Engineer: The target is bacterial NrdH-redoxin: MTEVVVYSSNMCGPCEMVKGYLKLNNVNFVEKNVTTDQKGRSELTEQGFDSTPVAMIGDQWISGFDVKEIDAAIALVRQTE

The starting antibody Fv is: VH: EVQLQESGPSLVKPSQTLSLTCSVTGDSVTSEAWSWIRKFPGNKLEYMGYIYSDGGAYYHPSLKSRISITRDTSKNQYYLQLNSVTTEDTATYYCASFLLPVWGAGTTVTVSS VL: DIVLTQSPATLSVTPGDSVSLSCRASQSVSTLLHWYQQKSHESPRLLIKYATQSASGIPSRFSGSGSGTDFTLSINSVETEDFGMYFCQQLEDSPWTFGGGTKLEIK

Predicted complex (target, then binder):
């Protein structure tokens, strides 16, 4: 129901950390690799981001690997489900 | 359930290349990054490097000149190659998932003439 | 490289004692620090992730605290199966590094 998208790129350690952290929390997500996905890259830049990773969790956009922000966004989504 | 199993030789001569295989079951080798870690005699642990989910690799700077981490997606395996080994490379080698809740059983490799 | 210094190197205790193991980082690692247990002839076992979060299936007697540079693993009422090596690991900066370990042994 709630959409979760991870915008990633090739050879990105922090991207792997975000994806792995979401998997550990049993959060399903769609990955959009901006190195190979031009539409995904455009979506990211239209939201004002110029680097990866970026996680969209519900309506929260989180730049980088930030455990506190990711946890808060997960909690908010689960509270409204 | 994700499971990892190392395989390869237990004895390698100095100056040779150490080659190890990690077989991954319960998950795809392309769905996550995967690591190689070793434990020296005396209990020192070293994070050797990892292969990204996209197939690129990161290597510990001290090993960069002689290490290679690769994969074969059709066999669901990833590999460690360490060139020009010395007795200081004697260790137990582990494959592990990137965020490290899952470790292989480990394989002890001795470098000796 | 971020150096993790664990102390004490060896801790001798009687089952039932409560203990604390220290891990100090040479620079801030925020909360990106894991604790592992390794018994003889076994692979490492994740105990505490991200400084304070219990890993799946870990007994409640294990807890973690700290952030930045000073971290503690606490074991409330040590059991006989708890003896072995304990390692901390930082995930803040590459290359990721481990502490030298603390051996928990029977007195």
């Amino acid at each position: 129901m709630t959409e979760v998208v991870v915008y990633s790129s090739n050879m990105c350690g922090p991207c792997e950390m975000v994806k792995g952290y979401l998997k550990l929390n049993n959060v399903n997500f769609v990955e959009k690799n901006v190195t190979t996905d031009q539409k995904g890259r455009s979506e990211l830049t239209e939201q004002g981001f110029d680097s990866t990773p970026v996680a969209m969790i519900g309506d929260q956009w989180i730049s980088g690997f930030d455990v506190k922000e990711i946890d808060a966004a997960i909690a908010l989504v689960r509270q409204t489900e | 359930e994700v499971q990892l199993q190392e395989s390869g030789p237990s004895l390698v001569k100095p100056s040779q290349t150490l080659s190890l295989t990690c077989s991954v079951t319960g998950d795809s080798v392309t769905s996550e990054a995967w690591s190689w870690i070793r434990k020296f005699p005396g209990n020192k642990l070293e994070y050797m490097g990892y292969i990204y989910s996209d197939g690129g690799a990161y290597y510990h700077p001290s090993l960069k000149s002689r290490i290679s981490i690769t994969r074969d997606t059709s066999k669901n395996q990833y590999y460690l190659q360490l060139n020009s080994v010395t007795t200081e490379d004697t260790a137990t080698y582990y494959c592990a998932s990137f965020l490290l809740p899952v470790w292989g059983a480990g394989t002890t490799v001795t470098v000796s003439s | 490289d971020i150096v993790l210094t664990q102390s004490p190197a060896t801790l001798s205790v009687t089952p039932g004692d409560s203990v604390s193991l220290s891990c100090r980082a040479s620079q801030s690692v925020s909360t990106l620090l894991h604790w592992y247990q390794q018994k003889s002839h076994e692979s490492p076992r994740l105990l505490i992730k991200y400084a304070t979060q219990s890993a799946s299936g870990i007994p409640s007697r294990f807890s973690g605290s700290g952030s930045g540079t000073d971290f503690t693993l606490s074991i409330n009422s040590v059991e006989t199966e708890d003896f072995g090596m304990y390692f901390c690991q930082q995930l803040e900066d590459s290359p990721w590094t481990f502490g030298g370990g603390t051996k928990l042994e029977i007195k």

Analyst: Every structure and outcome here is a computed prediction, and none comes from an experiment.

Engineer: Numbering each chain sequentially, with H: for heavy and L: for light, what does H:D27W/L:L32F do?

Analyst: H:Asp27 in CDR-H1 has no steady target contact, while L:Leu32 in CDR-L1 packs against target Phe65. Predicted affinity is far lower, and the variant has no reliable pose. Both edits add aromatic bulk, but either could be responsible.

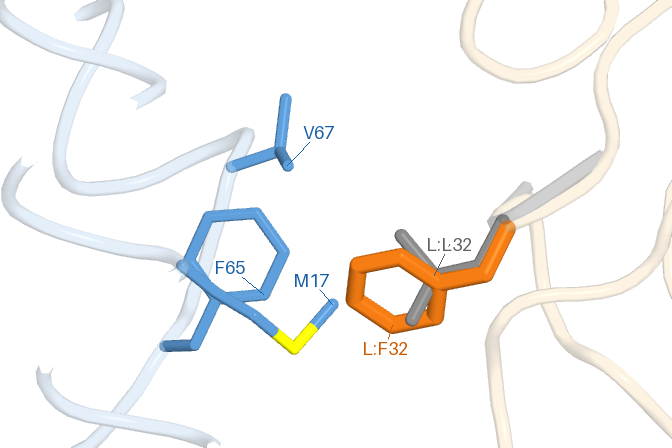
L:L32F laid onto the parent's pose near target Met17, Phe65 and Val67, with the old side chain gray, the new one orange and target residues blue. Each close-up shows one of several predicted models, with close polar atoms joined by dashes; the text counts only contacts that most of the models share.

Engineer: What about H:G56S in CDR-H2?

Analyst: H:Gly56 only grazes target Met11. The variant scores far below the parent sequence. Serine rests against Met11, but H:Phe98 loses target Met17. The loop may need a backbone shape that glycine adopts more easily.

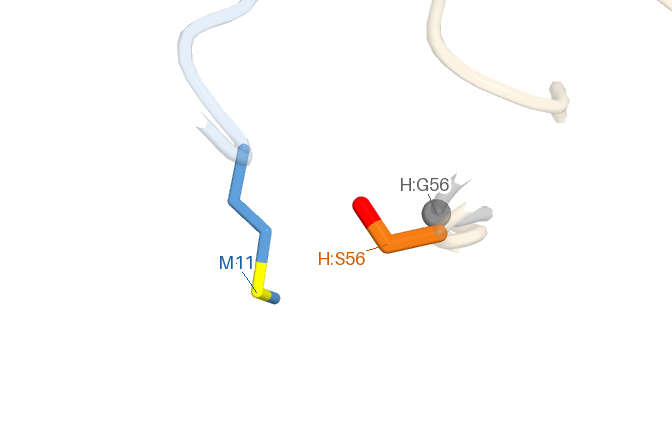
H:G56S beside target Met11.

Engineer: And H:S53F, in the same loop?

Analyst: H:Ser53 hydrogen-bonds to Glu16 and Lys19 on a target helix, and also makes a backbone hydrogen bond with Glu16. The predicted loss is large, with no dependable pose. Phenylalanine lacks the hydroxyl and is probably too big for this polar spot.

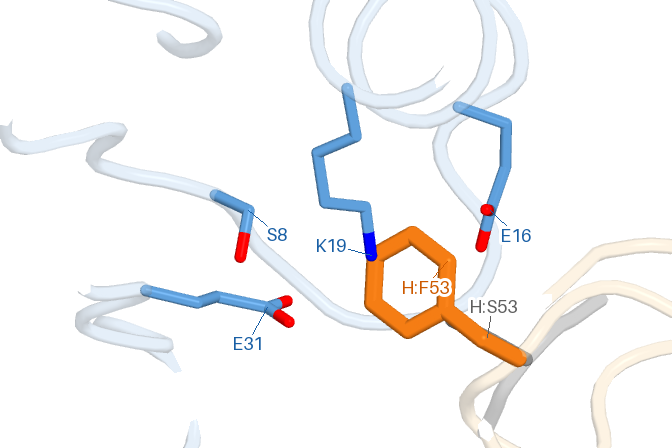
H:S53F laid onto the parent's pose near target Glu16 and Lys19.

Engineer: How does H:S53E compare?

Analyst: It replaces the same serine between target Glu16 and Lys19, and ranks far lower than the parent sequence. The placement is again uncertain. Glutamate could pair with Lys19 in principle, but it is longer and may be repelled by Glu16.

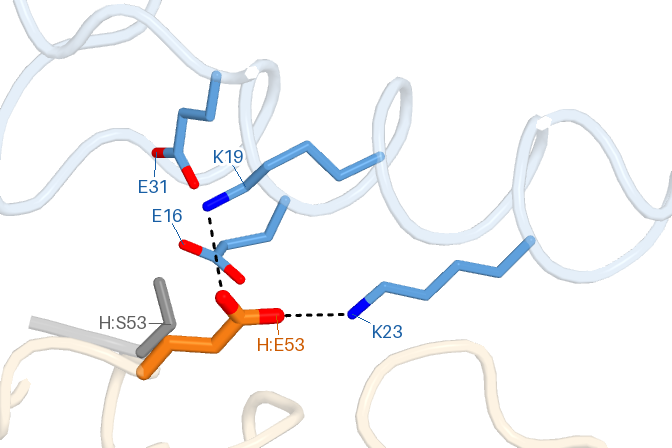
H:S53E near target Glu16, Lys19, Lys23 and Glu31.

Engineer: What happens with H:A33K/H:S53R?

Analyst: H:Ala33 in CDR-H1 sits against target Glu16, the partner of H:Ser53. The pair is expected to reduce affinity sharply and yields no trustworthy pose. The edits can't be separated, but long side chains may not fit here even when their charge complements Glu16.

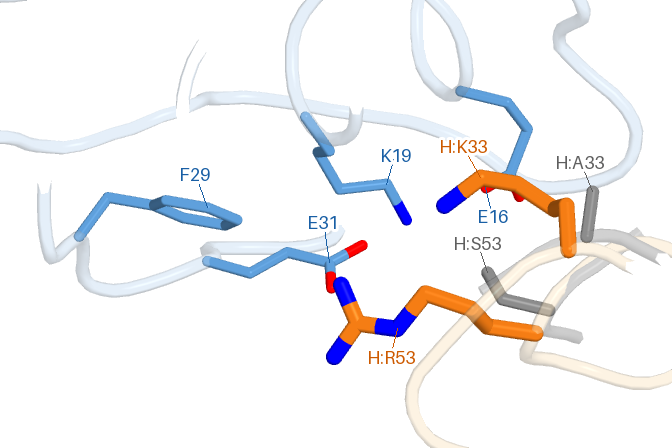
H:A33K/H:S53R laid onto the parent's pose near target Glu16 and Lys19.

Engineer: And H:Y52R?

Analyst: H:Tyr52 in CDR-H2 lies against Met11 and Cys12 in a target loop. Predicted affinity is much lower, and no convincing pose emerges. A flexible, charged arginine is probably a poor substitute for a flat ring against these sulfur-containing residues.

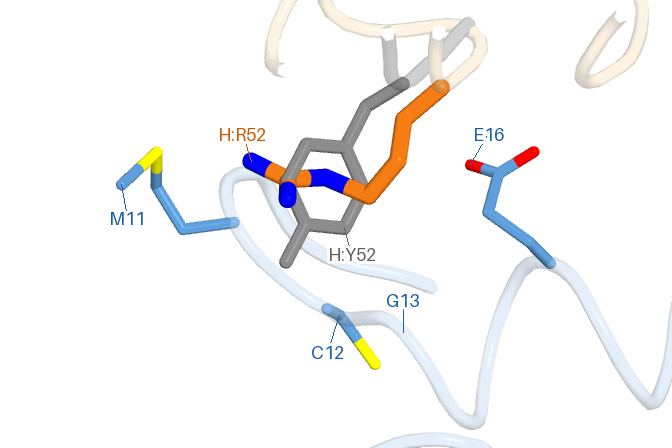
H:Y52R near target Met11, Cys12, Gly13 and Glu16.

Engineer: What does L:W96R do in CDR-L3?

Analyst: L:Trp96 packs against target Met17. This is a predicted gain, so the edit joins the parent sequence. Arginine only brushes Met17, while H:Phe98 picks up target Gly13. Removing the rigid indole may let neighbouring residues settle against the helix.

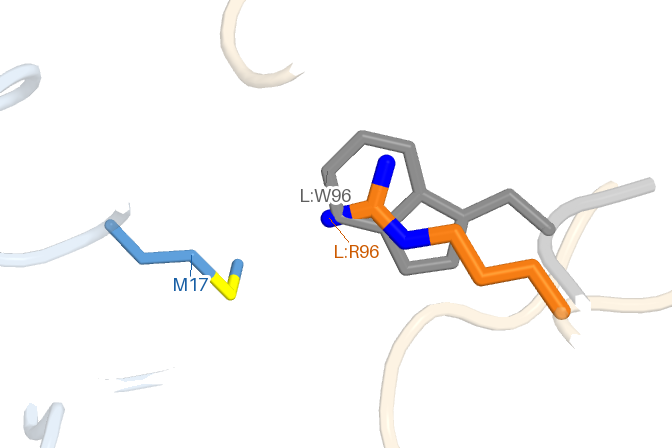
L:W96R beside target Met17.

Engineer: From there, what about L:R96S?

Analyst: L:Arg96 has just that faint contact with target Met17. Serine scores below it, so arginine stays. Serine has no lasting target contact, and H:Phe98 loses Gly13, although H:Asp54 gains target Met11 and L:Gln53 hydrogen-bonds to target Tyr21. Making room seems insufficient, and arginine's length or charge may matter.

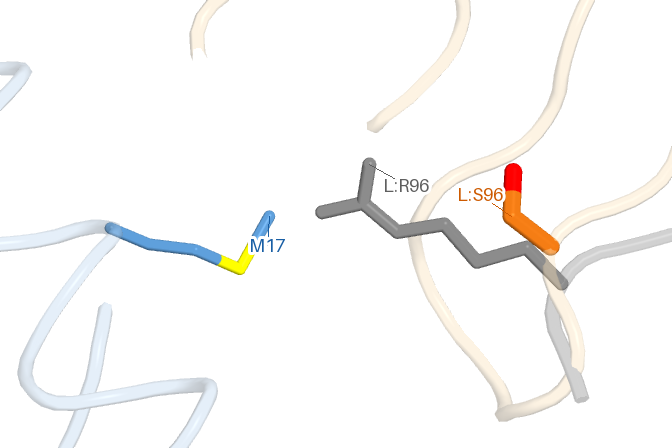
L:R96S near target Met17.

Engineer: And L:S94D, in the same loop?

Analyst: L:Ser94 makes no consistent contact with the target. Predicted affinity is higher, and the edit is carried forward. Aspartate makes none either, so contacts don't explain the result. An effect on loop shape or local charge is possible.

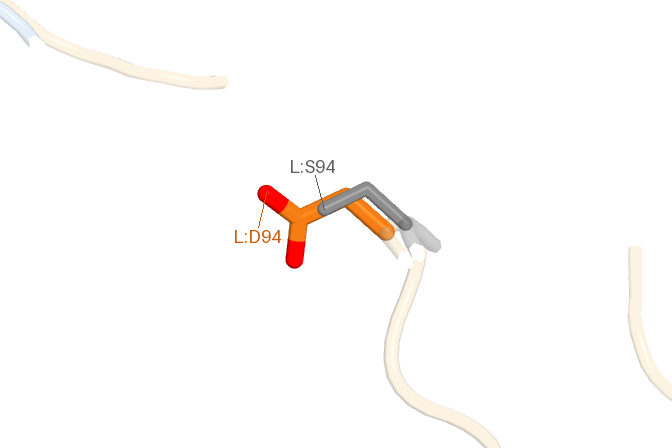
L:S94D, with no target residue close enough to be drawn.

Engineer: How does H:L100M/L:P95L fare?

Analyst: H:Leu100 in CDR-H3 now leans on target Leu24, and L:Pro95 in CDR-L3 has no steady target contact. The variant ranks higher and becomes the parent sequence. Neither new residue holds a target contact, but H:Leu99 and H:Pro101 take up packing against Leu24. CDR-H3 may cover that hydrophobic side chain better, though neither edit can be credited alone.

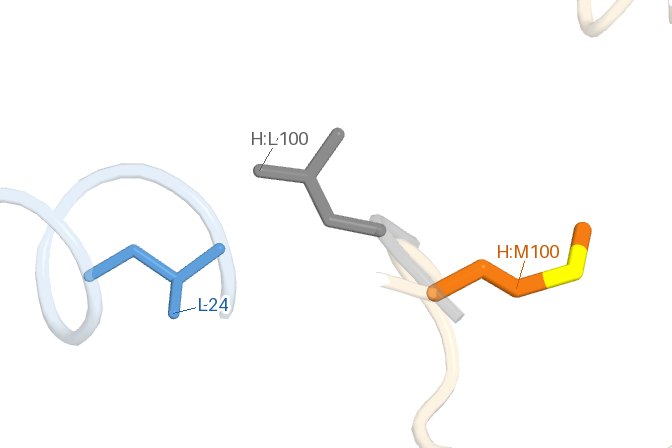
H:L100M near target Leu24.

Engineer: What about H:P101V/L:L32V?

Analyst: H:Pro101 meets target Leu24, and L:Leu32 meets target Phe65. Predicted affinity is essentially unchanged, so the parent sequence stays. L:Val32 keeps Phe65, while H:Val101 hardly reaches Leu24. L:Gln53 gains a hydrogen bond to target Tyr21, but H:Ser31, H:Tyr52 and H:Leu99 lose target Lys23, Glu16 and Tyr21, respectively. These shifts may offset one another.

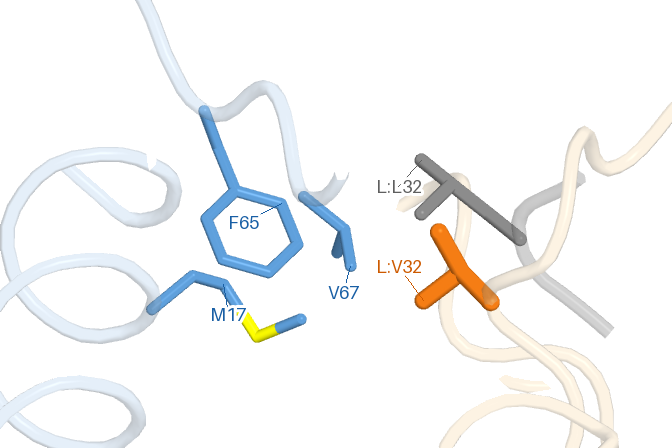
L:L32V near target Met17, Phe65 and Val67.

Engineer: What does H:Y52V do?

Analyst: In the current parent sequence, H:Tyr52 spans target Met11, Cys12 and Glu16. The result is a large predicted loss. Valine retains only Glu16, the backbone hydrogen bond between H:Ser53 and Glu16 disappears, and H:Pro101 leaves target Leu24. Valine seems too short to reach the target loop and steady CDR-H2.

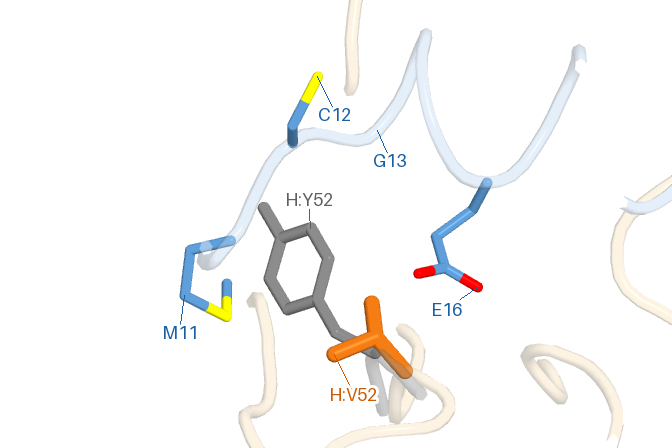
H:Y52V near target Met11, Cys12, Gly13 and Glu16.

Engineer: And H:D54V?

Analyst: H:Asp54 in CDR-H2 touches target Asn10 and hydrogen-bonds to the Met11 backbone, while sitting near the like charge of Glu16. The edit is expected to reduce affinity. Valine merely skims Asn10 and Glu16, and H:Pro101 loses target Leu24. The hydrogen bond is probably worth more than relief from the repulsion.

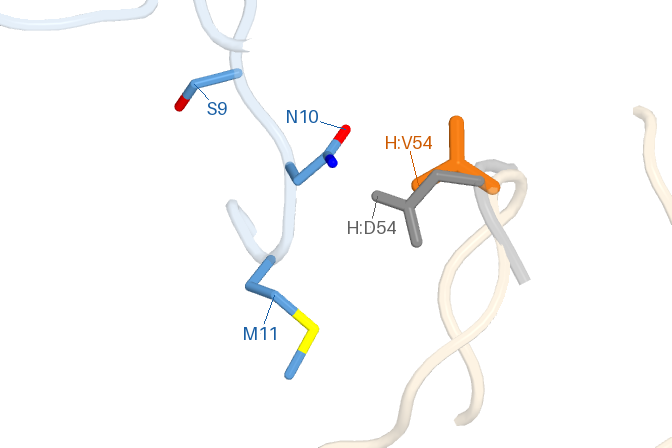
H:D54V near target Ser9, Asn10 and Met11.

Engineer: How about L:D94L?

Analyst: L:Asp94 now just grazes target Gly13. Leucine ranks far lower, with no stable target contact of its own. H:Ser31, H:Phe98 and H:Pro101 lose target Lys23, Met17 and Leu24, respectively, although H:Asp54 gains Met11 and H:Met100 gains Leu24. This position may influence the interface indirectly and prefer a small polar residue.

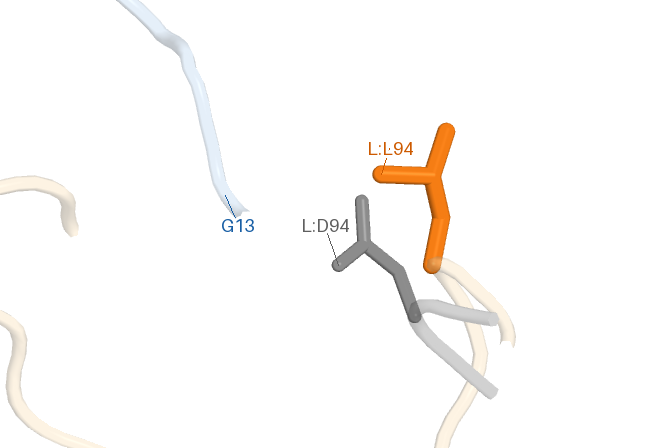
L:D94L near target Gly13.

Engineer: What happens with L:L91F?

Analyst: L:Leu91 in CDR-L3 rests on target Met17. Predicted affinity is lower. Phenylalanine still packs there, so the contacts offer no clear explanation. Its rigid ring may fit the space less well.

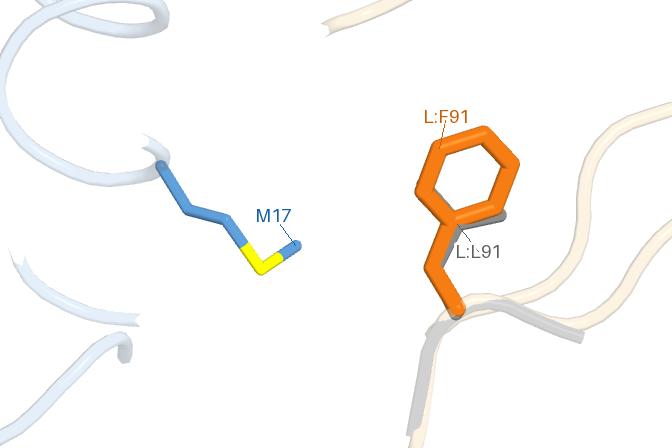
L:L91F beside target Met17.

Engineer: And H:F98M in CDR-H3?

Analyst: H:Phe98 covers target Glu16 and Met17. The variant scores below the parent sequence. Methionine keeps only Met17, and H:Ser31, H:Tyr52 and H:Leu99 lose target Lys23, Glu16 and Tyr21, respectively. L:Tyr50 gains Met17 and L:Gln53 bonds to Tyr21, apparently without compensating. The ring's broad face probably helps seat the helix.

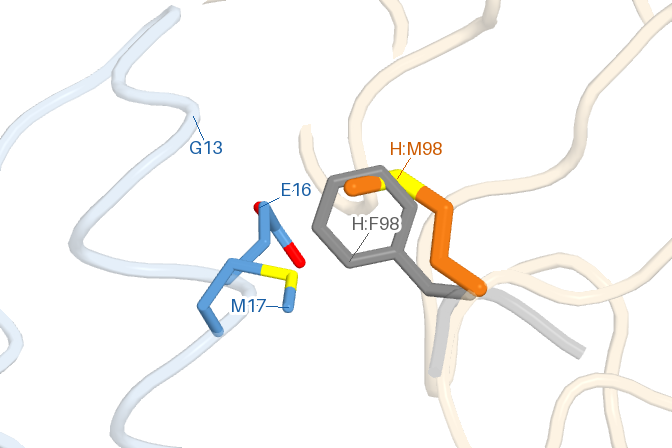
H:F98M near target Gly13, Glu16 and Met17.

Engineer: What about H:D54G?

Analyst: This replaces the aspartate that touches target Asn10 and bonds to the Met11 backbone near Glu16. It gives a predicted loss. Glycine has no steady target contact, L:Leu91 loses target Met17, and H:Met100 replaces H:Pro101 on target Leu24. Glycine and valine both lack a side-chain hydrogen-bond acceptor, which suggests that this is what aspartate contributes.

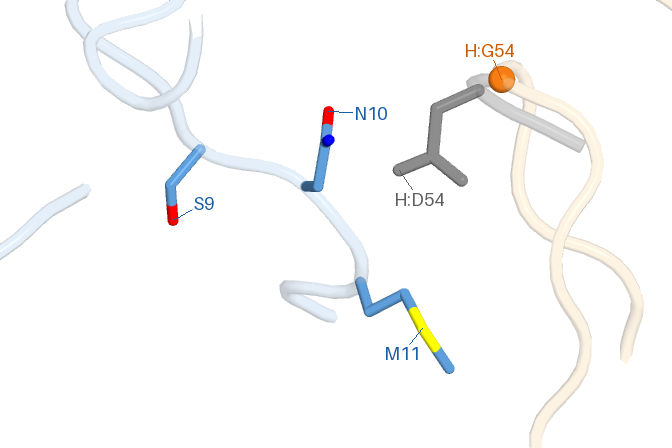
H:D54G near target Ser9, Asn10 and Met11.

Engineer: And H:Y52L?

Analyst: The tyrosine lies across target Met11, Cys12 and Glu16. Leucine ranks lower. It keeps those contacts and adds Gly13, yet H:Asp27 loses a salt bridge to target Lys23, and hydrogen bonds from H:Ser31 to Lys23 and H:Ser53 to Lys19 disappear. Leucine's reach may explain why the predicted loss is milder than with valine, while tyrosine seems to position the surrounding polar contacts better.

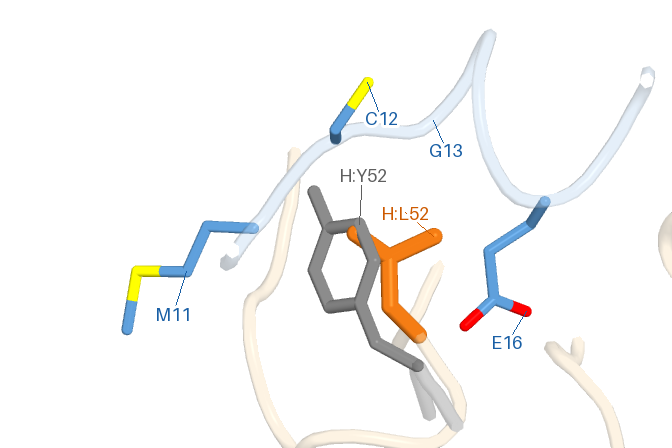
H:Y52L near target Met11, Cys12, Gly13 and Glu16.

Engineer: Which design comes out best overall?

Analyst: The one carrying H:L100M/L:S94D/L:P95L/L:W96R ranks far higher than the start and has a confidently predicted interface. Its sequence is: VH: EVQLQESGPSLVKPSQTLSLTCSVTGDSVTSEAWSWIRKFPGNKLEYMGYIYSDGGAYYHPSLKSRISITRDTSKNQYYLQLNSVTTEDTATYYCASFLMPVWGAGTTVTVSS VL: DIVLTQSPATLSVTPGDSVSLSCRASQSVSTLLHWYQQKSHESPRLLIKYATQSASGIPSRFSGSGSGTDFTLSINSVETEDFGMYFCQQLEDDLRTFGGGTKLEIK

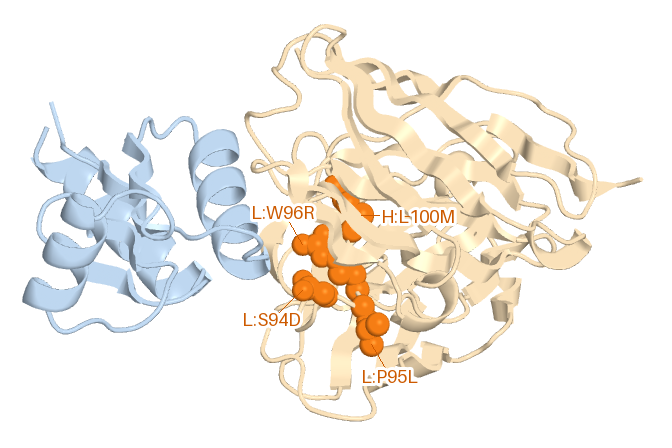
The final complex, with the target pale blue, the binder pale orange and side chains that differ from the start as orange spheres.

Engineer: What does this target want from a binder?

Analyst: The predictions favor hydrophobic cover along the helix from target Glu16 to Leu24, supplied by aromatic H:Phe98 with H:Leu99, H:Pro101 and L:Leu91. Beside it, L:Leu32 meets target Phe65, and L:Tyr50 covers Tyr21, Phe65 and Val67.

Around that patch, they favor the H:Tyr52 ring against target Met11 and Cys12, small polar H:Ser53 at Glu16 and Lys19, and H:Asp54 as an acceptor for the Met11 backbone. In the final model, H:Asp27 and H:Glu32 form salt bridges with target Lys23, H:Ser31 hydrogen-bonds to it, and L:Gln53 bonds to target Asp71.

They disfavor large or charged replacements for H:Ser53, trading away the rings of H:Tyr52 or H:Phe98, serine for H:Gly56, phenylalanine for L:Leu91 and leucine for L:Asp94. The predicted gains, including those from L:Arg96 and L:Asp94, come at positions that end up touching the target little or not at all, which suggests keeping the central contacts and varying the residues that support them.